Researcher: A loop arginine stands out on our target, a fungal L-dopachrome isomerase, where an antibody Fv meets it with backbone hydrogen bonds and a salt bridge.

The target is: MPFLELLTNATLSREQSKELALSLSKTASEILRKPEALISVRVQANEVLTFAGTHDPCFQLRITSLGNLKPDNTILFSKAFADFLKIKIGVENDRGYIVFSDPGYKGTTGAELWGSKHE

The starting Fv is: VH: EVQLVQSGAEVKKPGSSVKVSCKASGGTFRRYTYSWVRQAPGQGLEWMGGINGYLGTANYAQKFQGRVTITADESTSTAYMELSSLRSEDTAVYYCARDDNGEVSLASWGQGTLVTVSS VL: NFMLTQPHSVSESPGKTVTISCTRSSGDIRIASVYWYQQRPGSAPTTVIYRDDKRPSGVPDRFSGSIDSSSNSASLTISGLKTEDEADYYCQSRDFVLDVYVFGGGTKLTVL

In silico complex, binder last:
């Protein structure tokens, strides 16, 4: 189920954005411990974006995943994703937010993740 | 049901190059990453590099940077690894392996190709 | 980047339990998934553990994987040892900074 949405004002060519999306997909699979076959990644580069009141390079990364977003894990995960973004797009890890969300077992699409466990 | 069939054993002289092929059957070639891993006699596994079947983008272990070239031909579902400036230390079995994108990392391995570099 | 360190060899009697360690030299072991491969003589490696502690179809349940964050290591545990378990075992993880696969040095398991 995981899907990742990266929004950044960093300048990337279309080919660089495609490469980033595939690299982020594989990286997310390994960090989140989810099959890549269940992962979707959206990269929106070259956008109008601010952080701390300036247009200097920055990012927003939303990570939606089921069942593995405990606080201890998300601290480690956010550091890993921030380090990845610094290497791949050159944005400092203190100029963006990484938001983790667990929507529960409803509103998902995939063979094994439909319905609610609450009765 | 996935098969990776590699080209046959080769004997090479120092200073020459070798190109090993890895033909994939079963599944869509573009979906996967193909890695090359070598093993010298009596030694461990050593990752050399890999290629994304979709974009054709390759990456390499630092040790091999500048001597190895990994390519792919989607029309024949074949990955290639070329190692140049061969030395006796390059005598090894060379494996290709397919990353299954999320269940079992390097899930499918070719049979291996023995490359002997004799002086 | 980081290294994965394994003992060079381990041995134990049939029916007993062994544990093979895989220690990460830098960075937290929990950052990336850990994989374990078995390689019998003359054969290509096969996966026995993926994503830290999961078994592929066909791998006996006497194979198990675990992570110990306090020692920054992963472990492969084989209970009820059989002579057929005699093989080389490799751990593997990814380095996301360099976008590479890192293998441990390998452990030769002898079943006496």
């Amino acid at each position: 189920m995981p899907f990742l949405e990266l929004l950044t004002n960093a300048t990337l060519s279309r080919e660089q954005s495609k490469e980033l999306a595939l690299s982020l997909s594989k990286t997310a699979s390994e960090i989140l411990r989810k099959p890549e076959a269940l992962i979707s990644v959206r990269v929106q580069a070259n956008e109008v974006l601010t952080f701390a009141g300036t247009h200097d390079p920055c990012f927003q990364l939303r990570i939606t995943s089921l069942g593995n977003l405990k606080p201890d894990n998300t601290i480690l995960f956010s550091k890993a994703f921030a380090d990845f973004l610094k290497i791949k797009i050159g944005v400092e890890n203190d100029r963006g937010y990484i938001v983790f969300s667990d929507p529960g077992y409803k509103g998902t699409t995939g063979a094994e993740l439909w319905g609610s466990k609450h009765e | 049901e996935v098969q990776l069939v590699q080209s046959g054993a080769e004997v090479k002289k120092p200073g020459s190059s070798v190109k090993v092929s890895c033909k994939a059957s079963g599944g869509t070639f573009r979906r996967y990453t193909y890695s090359w891993v070598r093993q010298a006699p009596g030694q461990g596994l050593e990752w050399m590099g890999g290629i994304n079947g979709y974009l054709g983008t390759a990456n390499y272990a630092q040790k091999f940077q500048g001597r190895v070239t990994i390519t792919a031909d989607e029309s024949t579902s074949t990955a290639y690894m070329e190692l140049s400036s061969l030395r006796s230390e390059d005598t090894a079995v060379y494996y290709c392996a397919r990353d299954d994108n999320g269940e079992v990392s390097l899930a499918s391995w070719g049979q291996g190709t023995l490359v002997t570099v004799s002086s | 980047n980081f290294m994965l360190t394994q003992p060079h060899s381990v041995s134990e009697s049939p029916g007993k339990t062994v544990t093979i360690s895989c220690t990460r030299s830098s960075g937290d072991i929990r950052i990336a998934s850990v994989y374990w491969y078995q390689q019998r003589p003359g054969s290509a490696p096969t996966t026995v553990i993926y994503r830290d502690d999961k078994r592929p179809s066909g791998v006996p349940d006497r194979f198990s994987g675990s992570i110990d964050s306090s020692s920054n290591s992963a472990s492969l545990t084989i209970s009820g040892l059989k002579t057929e378990d005699e093989a080389d075992y490799y751990c593997q993880s990814r380095d996301f900074v360099l976008d590479v696969y890192v293998f441990g040095g390998g452990t030769k398991l002898t079943v006496l």

Modeller: Every structure and outcome here is computed, with no experimental confirmation. Numbering is sequential along each chain. Binder residues carry VH or VL, and unlabelled ones are the target's. Each step starts from the working design, the best so far, and only improvements carry forward.

Researcher: The first step is VL R94F/F96L in CDR-L3. VL Arg94 lies against Glu30 and the like-charged Lys26, and VL Phe96 against Thr27 and Ile31. Is the Fv predicted to bind more or less avidly?

Modeller: Less avidly, it seems, so the starting design stays. The variant cannot be placed reliably, leaving no contacts to explain the loss.

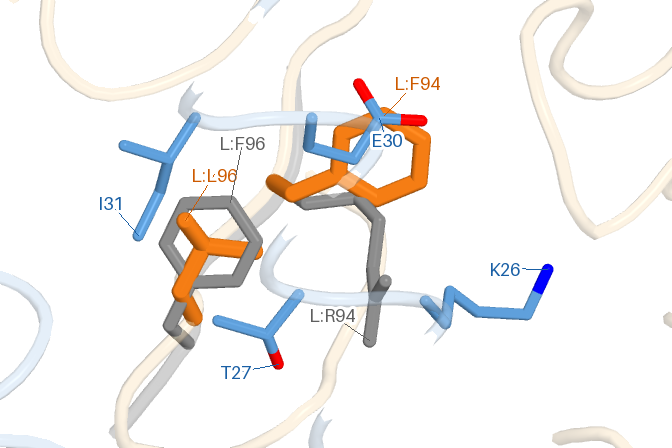
VL R94F/F96L overlaid on the earlier pose, with old side chains gray, new ones orange, and target Lys26, Thr27, Glu30 and Ile31 blue. Dashes in these pictures mark polar contacts in a single prediction; the text counts only contacts that most of the models share.

Researcher: VL Arg51 in CDR-L2 rests on Arg33 and Pro35. Does R51Y push predicted affinity up or down?

Modeller: Up, by a lot, and it enters the working design. Tyrosine keeps those contacts, packs against Lys34 and hydrogen-bonds to its backbone. The ring probably suits this loop, and removing a positive charge beside Arg33 may also help.

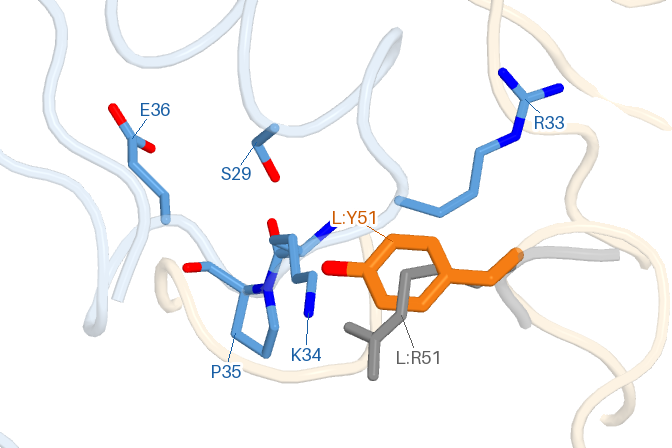
VL R51Y beside target Arg33, Lys34 and Pro35.

Researcher: VL Ser33 in CDR-L1 hydrogen-bonds to Glu30's backbone, and VL Val97 in CDR-L3 touches Ile87. Does S33A/V97L improve or worsen modelled binding?

Modeller: It improves it greatly, and both swaps stay. Alanine retains the backbone-to-backbone bond and nestles against Glu30 and Arg33. Leucine spans Asp83, Phe84 and Ile87, while VL Asp99 gains a salt bridge to Lys88. Fuller nonpolar packing is a plausible cause, though neither swap can take sole credit.

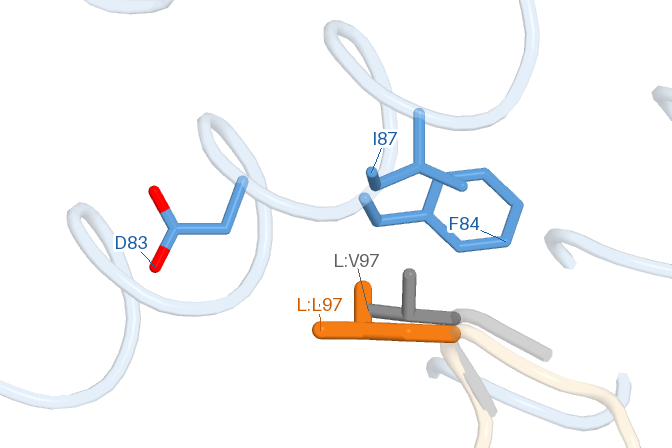
VL V97L with target Asp83, Phe84 and Ile87.

Researcher: VH Asn52 in CDR-H2 only grazes Leu22. Tell me if N52W compromises binding.

Modeller: No, predicted binding is intact but no better, so asparagine stays. Tryptophan leans on Leu22 and hydrogen bonds appear elsewhere, but VH Glu103 and VL Tyr51 leave Pro35. Gains and losses may cancel.

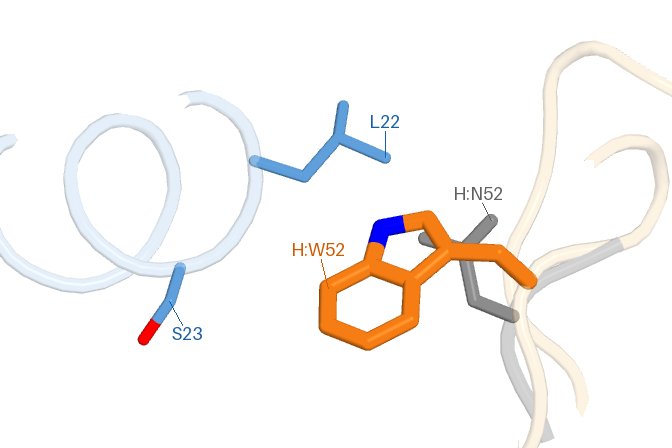
VH N52W near target Leu22 and Ser23.

Researcher: VL Ile31 contacts Leu76 and Ala80, and its backbone bonds to Arg33. True or false: I31Y makes a weaker binder.

Modeller: False; computed binding barely shifts, and the swap is set aside. Tyrosine keeps the packing and adds Lys79 but loses the Arg33 bond, perhaps an even trade.

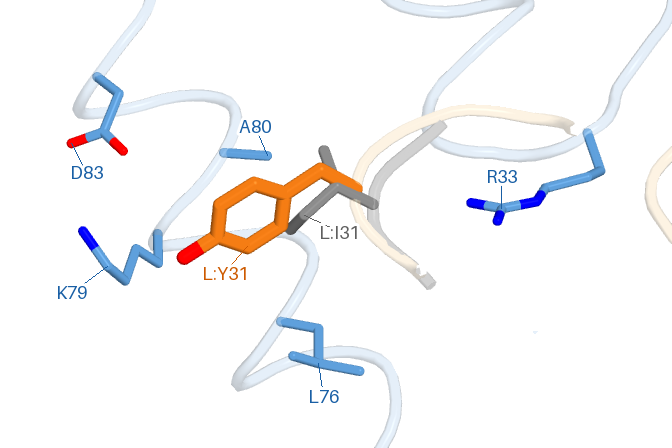
VL I31Y among target Arg33, Leu76, Lys79 and Ala80.

Researcher: VH Glu103 in CDR-H3 sits against Pro35. After E103L, does the Fv bind more or less avidly?

Modeller: Less avidly, the prediction says. Leucine finds no lasting contact. VH Asn101 loses its backbone bonds to Glu36 and Ala37, though VH Gly102 gains a bond to Glu36, and the Lys88 bridge breaks. The glutamate may help hold CDR-H3 in position.

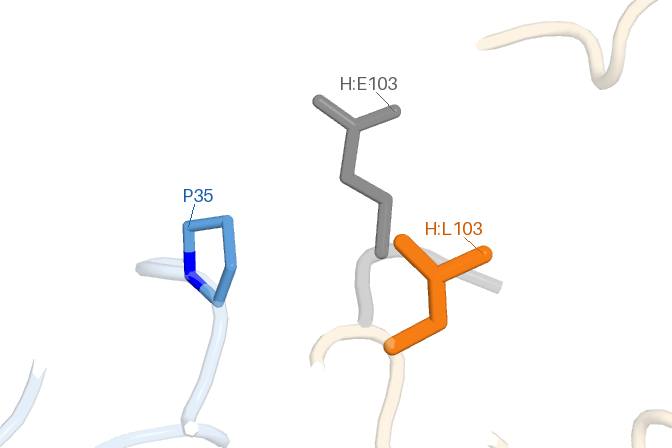
VH E103L beside target Pro35.

Researcher: VL Arg30 and VL Ala32 bond to Arg33 through their backbones, and the former also touches Leu76. I'd welcome your opinion on whether R30L/A32N pushes affinity up or down.

Modeller: Sharply down, as modelled. Those contacts persist and VL Tyr51 gains a bond to Ser29, but VL Ala33 loses its Glu30 backbone bond and the Lys88 bridge opens. CDR-L1 may shift, through either swap or both.

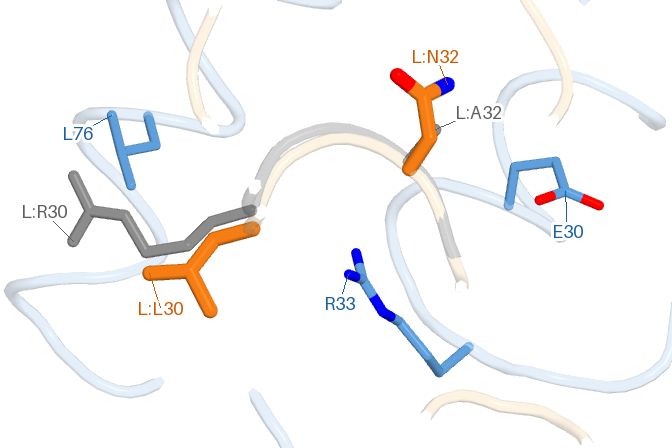
VL R30L/A32N with target Glu30, Arg33 and Leu76.

Researcher: VH Leu55 lies along Lys18, Glu19 and Leu22, and VL Ala33 against Glu30 and Arg33. Can you tell me whether VH L55Y/VL A33Y improves or worsens binding?

Modeller: It worsens predicted binding severely, and no dependable arrangement emerges. I suspect tyrosine is too bulky where the backbones meet at VL position 33, but the swaps are not separated.

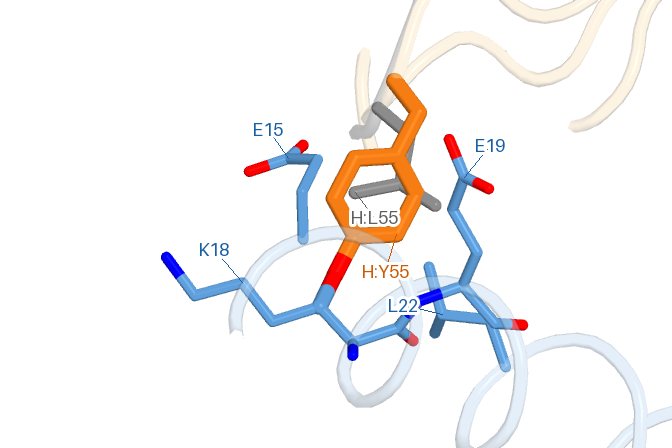
VH L55Y near target Lys18, Glu19 and Leu22.

Researcher: Back at VH Asn52, with its faint Leu22 contact, tell me if N52V compromises binding.

Modeller: No, it is expected to hold level, so the working design stands. Valine has no stable target contact, and VH Leu55 slips off Glu19 and Leu22, suggesting that this edge contributes little.

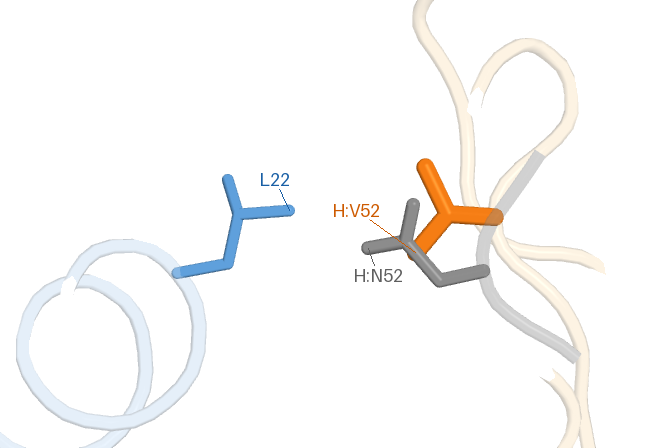
VH N52V beside target Leu22.

Researcher: VH N52D/VL R94Q replaces that same asparagine and the arginine lying on Lys26 and Glu30. True or false: it weakens binding.

Modeller: True, in the prediction. Aspartate still just brushes Leu22. Glutamine hydrogen-bonds to Glu30 but leaves Lys26, and VH Glu103 comes off Pro35. Arginine's reach and charge may be missed, though the aspartate could also cost something.

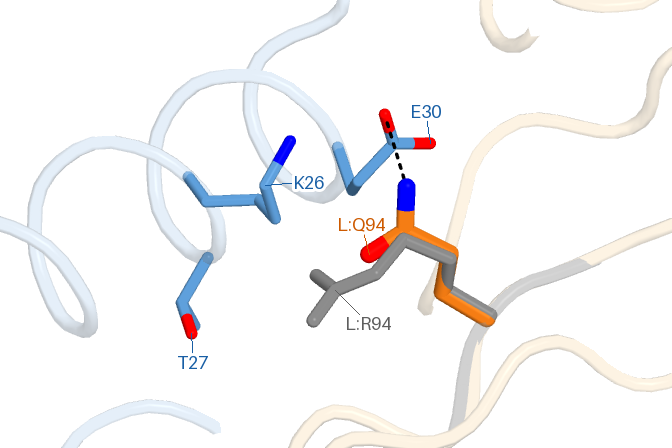
VL R94Q with target Lys26, Thr27 and Glu30.

Researcher: VL Tyr35 packs against Glu30 and hydrogen-bonds to it. After Y35K, is binding more or less avid?

Modeller: Apparently neither; modelled binding looks unchanged, and tyrosine stays. Lysine forms a salt bridge with Glu30, and VL Asp99 gains a bond to Ser23. Either partner seems to satisfy the glutamate.

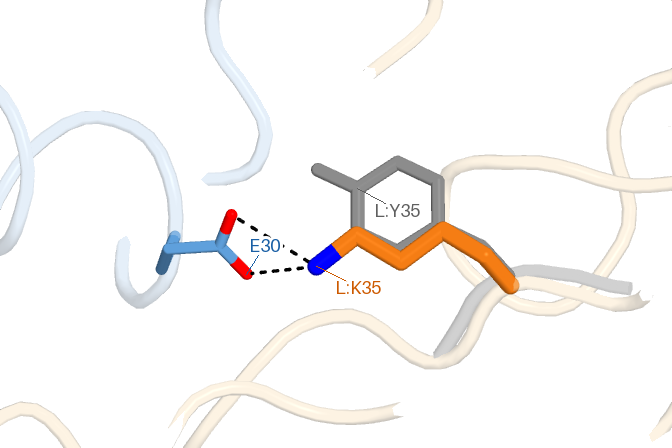
VL Y35K beside target Glu30.

Researcher: VL Ile31 meets Arg33, Leu76 and Ala80, while VL Tyr51 covers Arg33 through Pro35. Does I31M/Y51N send expected affinity up or down?

Modeller: Down. Methionine adds Lys79 and loses the Arg33 bond, as the neutral VL I31Y does. Asparagine bonds to Arg33's backbone but abandons Lys34 and Pro35. That makes the missing ring the likelier cause, without proving it.

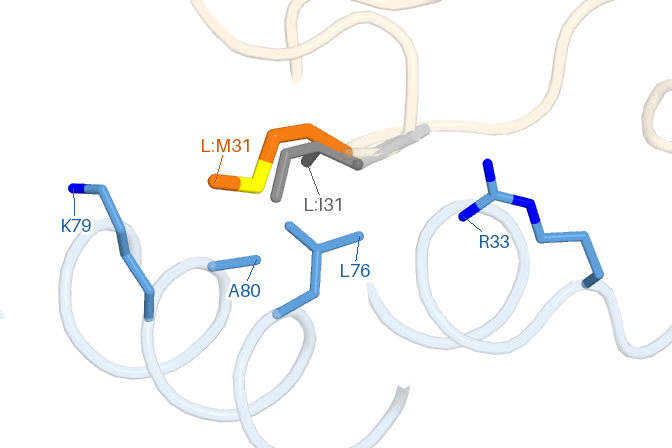
VL I31M among target Arg33, Leu76, Lys79 and Ala80.

Researcher: VL I31H/R94Q changes that isoleucine again, along with the arginine over Lys26 and Glu30. Does it improve or worsen predicted binding?

Modeller: It worsens it greatly. With no trustworthy placement, contacts cannot say why. Each variant lacking VL Arg94 fares worse, but always alongside another swap.

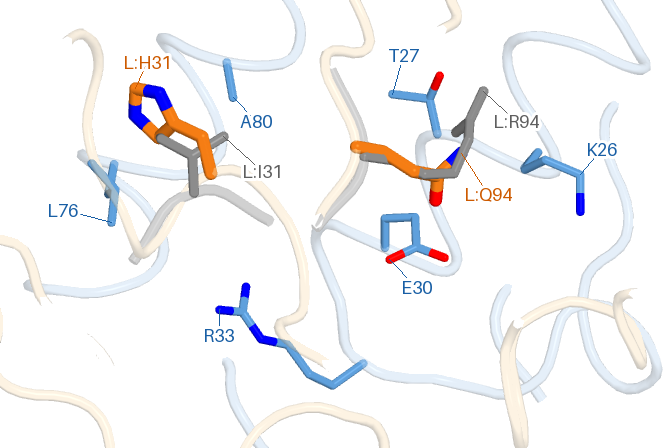
VL I31H/R94Q overlaid on the earlier pose, near target Lys26, Glu30, Arg33 and Leu76.

Researcher: VH Tyr54 now skims Lys18 and Leu22, and VL Phe96 contacts the target's Thr27, Ile31, Ala80 and Phe84. Tell me if VH Y54E/VL F96H compromises binding.

Modeller: It doesn't; it strengthens predicted binding, and both join the working design. Glutamate hardly reaches Leu22. Histidine sits against Thr27 and Phe84 and hydrogen-bonds to Ala80's backbone. VH Asn101 gains packing with Ala37, and VL Asp99 bonds to Ser23. A ring with a polar nitrogen may suit this spot, although either swap could contribute.

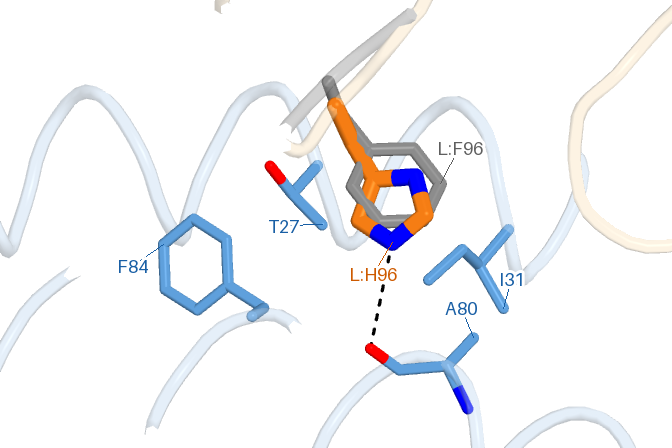
VL F96H among target Thr27, Ile31, Ala80 and Phe84.

Researcher: VL Ala33 touches Arg33 and pairs backbones with Glu30. True or false: A33G makes a weaker binder.

Modeller: True, it is predicted to be much weaker. Glycine scarcely meets either residue, VL Asp99 loses Ser23 and Lys88, and VH Asn101 loses its Ala37 packing. The methyl group probably both fills space and restrains the loop.

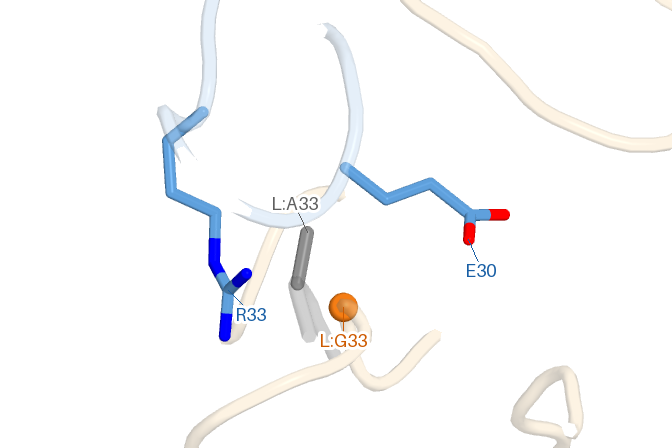
VL A33G beside target Glu30 and Arg33.

Researcher: VL Asp52 forms a salt bridge with Arg33. After D52E, does the Fv bind more or less avidly?

Modeller: Neither, by the computed result, so aspartate stays. Glutamate keeps the bridge, suggesting that charge matters more than length here.

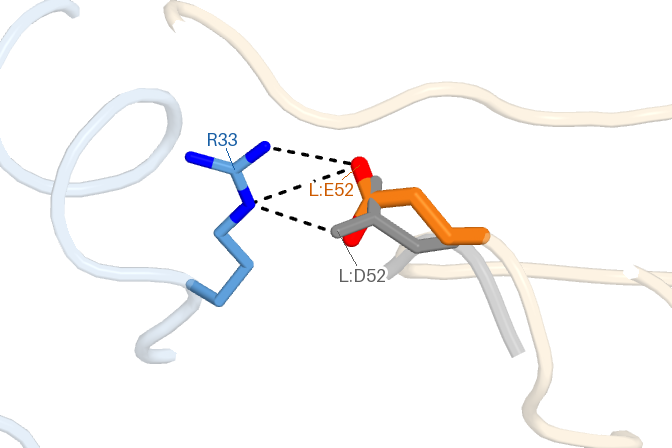
VL D52E with target Arg33.

Researcher: VH Asp99 in CDR-H3 makes a salt bridge to Lys26. Does D99Q move predicted affinity up or down?

Modeller: Down. Glutamine barely reaches Lys26, and on the other chain VL Asp99 loses Ser23 and Lys88. The negative charge likely anchors the Fv in a way that an amide cannot.

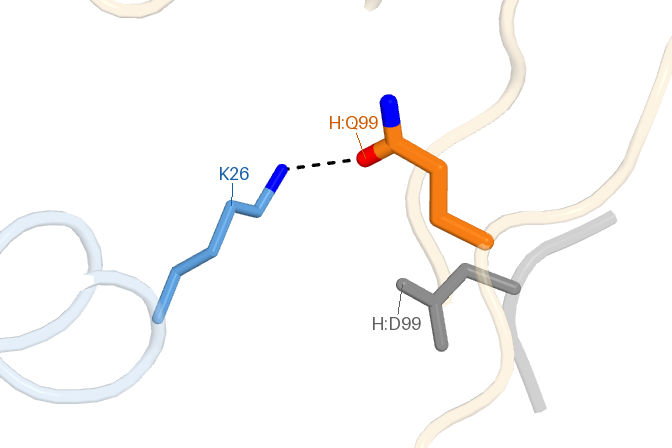
VH D99Q beside target Lys26.

Researcher: Which design ranks highest overall?

Modeller: The one with VH Y54E and VL S33A/R51Y/F96H/V97L, predicted to bind far better than the start, with a confidently modelled interface.

Its sequence is: VH: EVQLVQSGAEVKKPGSSVKVSCKASGGTFRRYTYSWVRQAPGQGLEWMGGINGELGTANYAQKFQGRVTITADESTSTAYMELSSLRSEDTAVYYCARDDNGEVSLASWGQGTLVTVSS VL: NFMLTQPHSVSESPGKTVTISCTRSSGDIRIAAVYWYQQRPGSAPTTVIYYDDKRPSGVPDRFSGSIDSSSNSASLTISGLKTEDEADYYCQSRDHLLDVYVFGGGTKLTVL

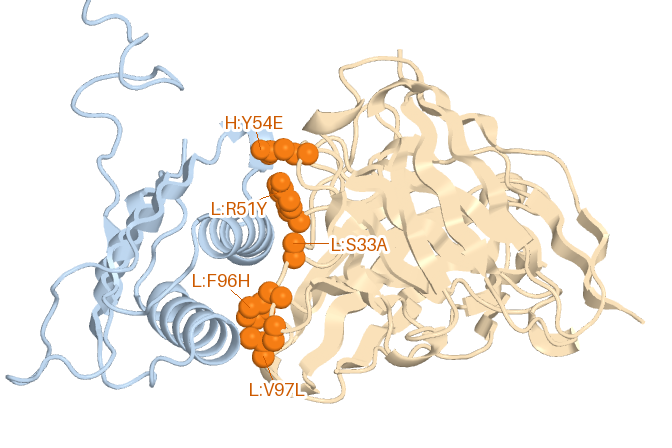
The final complex, with the target pale blue, the binder pale orange and side chains that differ from the start as orange spheres.

Researcher: What does this target want from a binder?

Modeller: Around the Arg33 loop, the predictions favor tyrosine at VL 51, an acid at VL 52, and close backbone contact from CDR-L1, with alanine at VL 33. On the preceding helix, they favor VH Asp99 opposite Lys26, a hydrogen-bond donor at VL 35 for Glu30, and probably VL Arg94 across both. VH Asn101 pairs backbones with Glu36 and Ala37, perhaps supported by VH Glu103.

Around Phe84, they favor a hydrogen-bonding ring at VL 96 and leucine at VL 97, each judged only within a paired swap, with VL Asp99 bridging to Lys88. VH 52 tolerates both tryptophan and valine.

They argue against arginine at VL 51, glycine at VL 33, leucine at VH 103 and neutralizing VH Asp99. Less certainly, they discourage bulk at VL 33, changing VL Arg30 and VL Ala32 together, and giving up VL Arg94.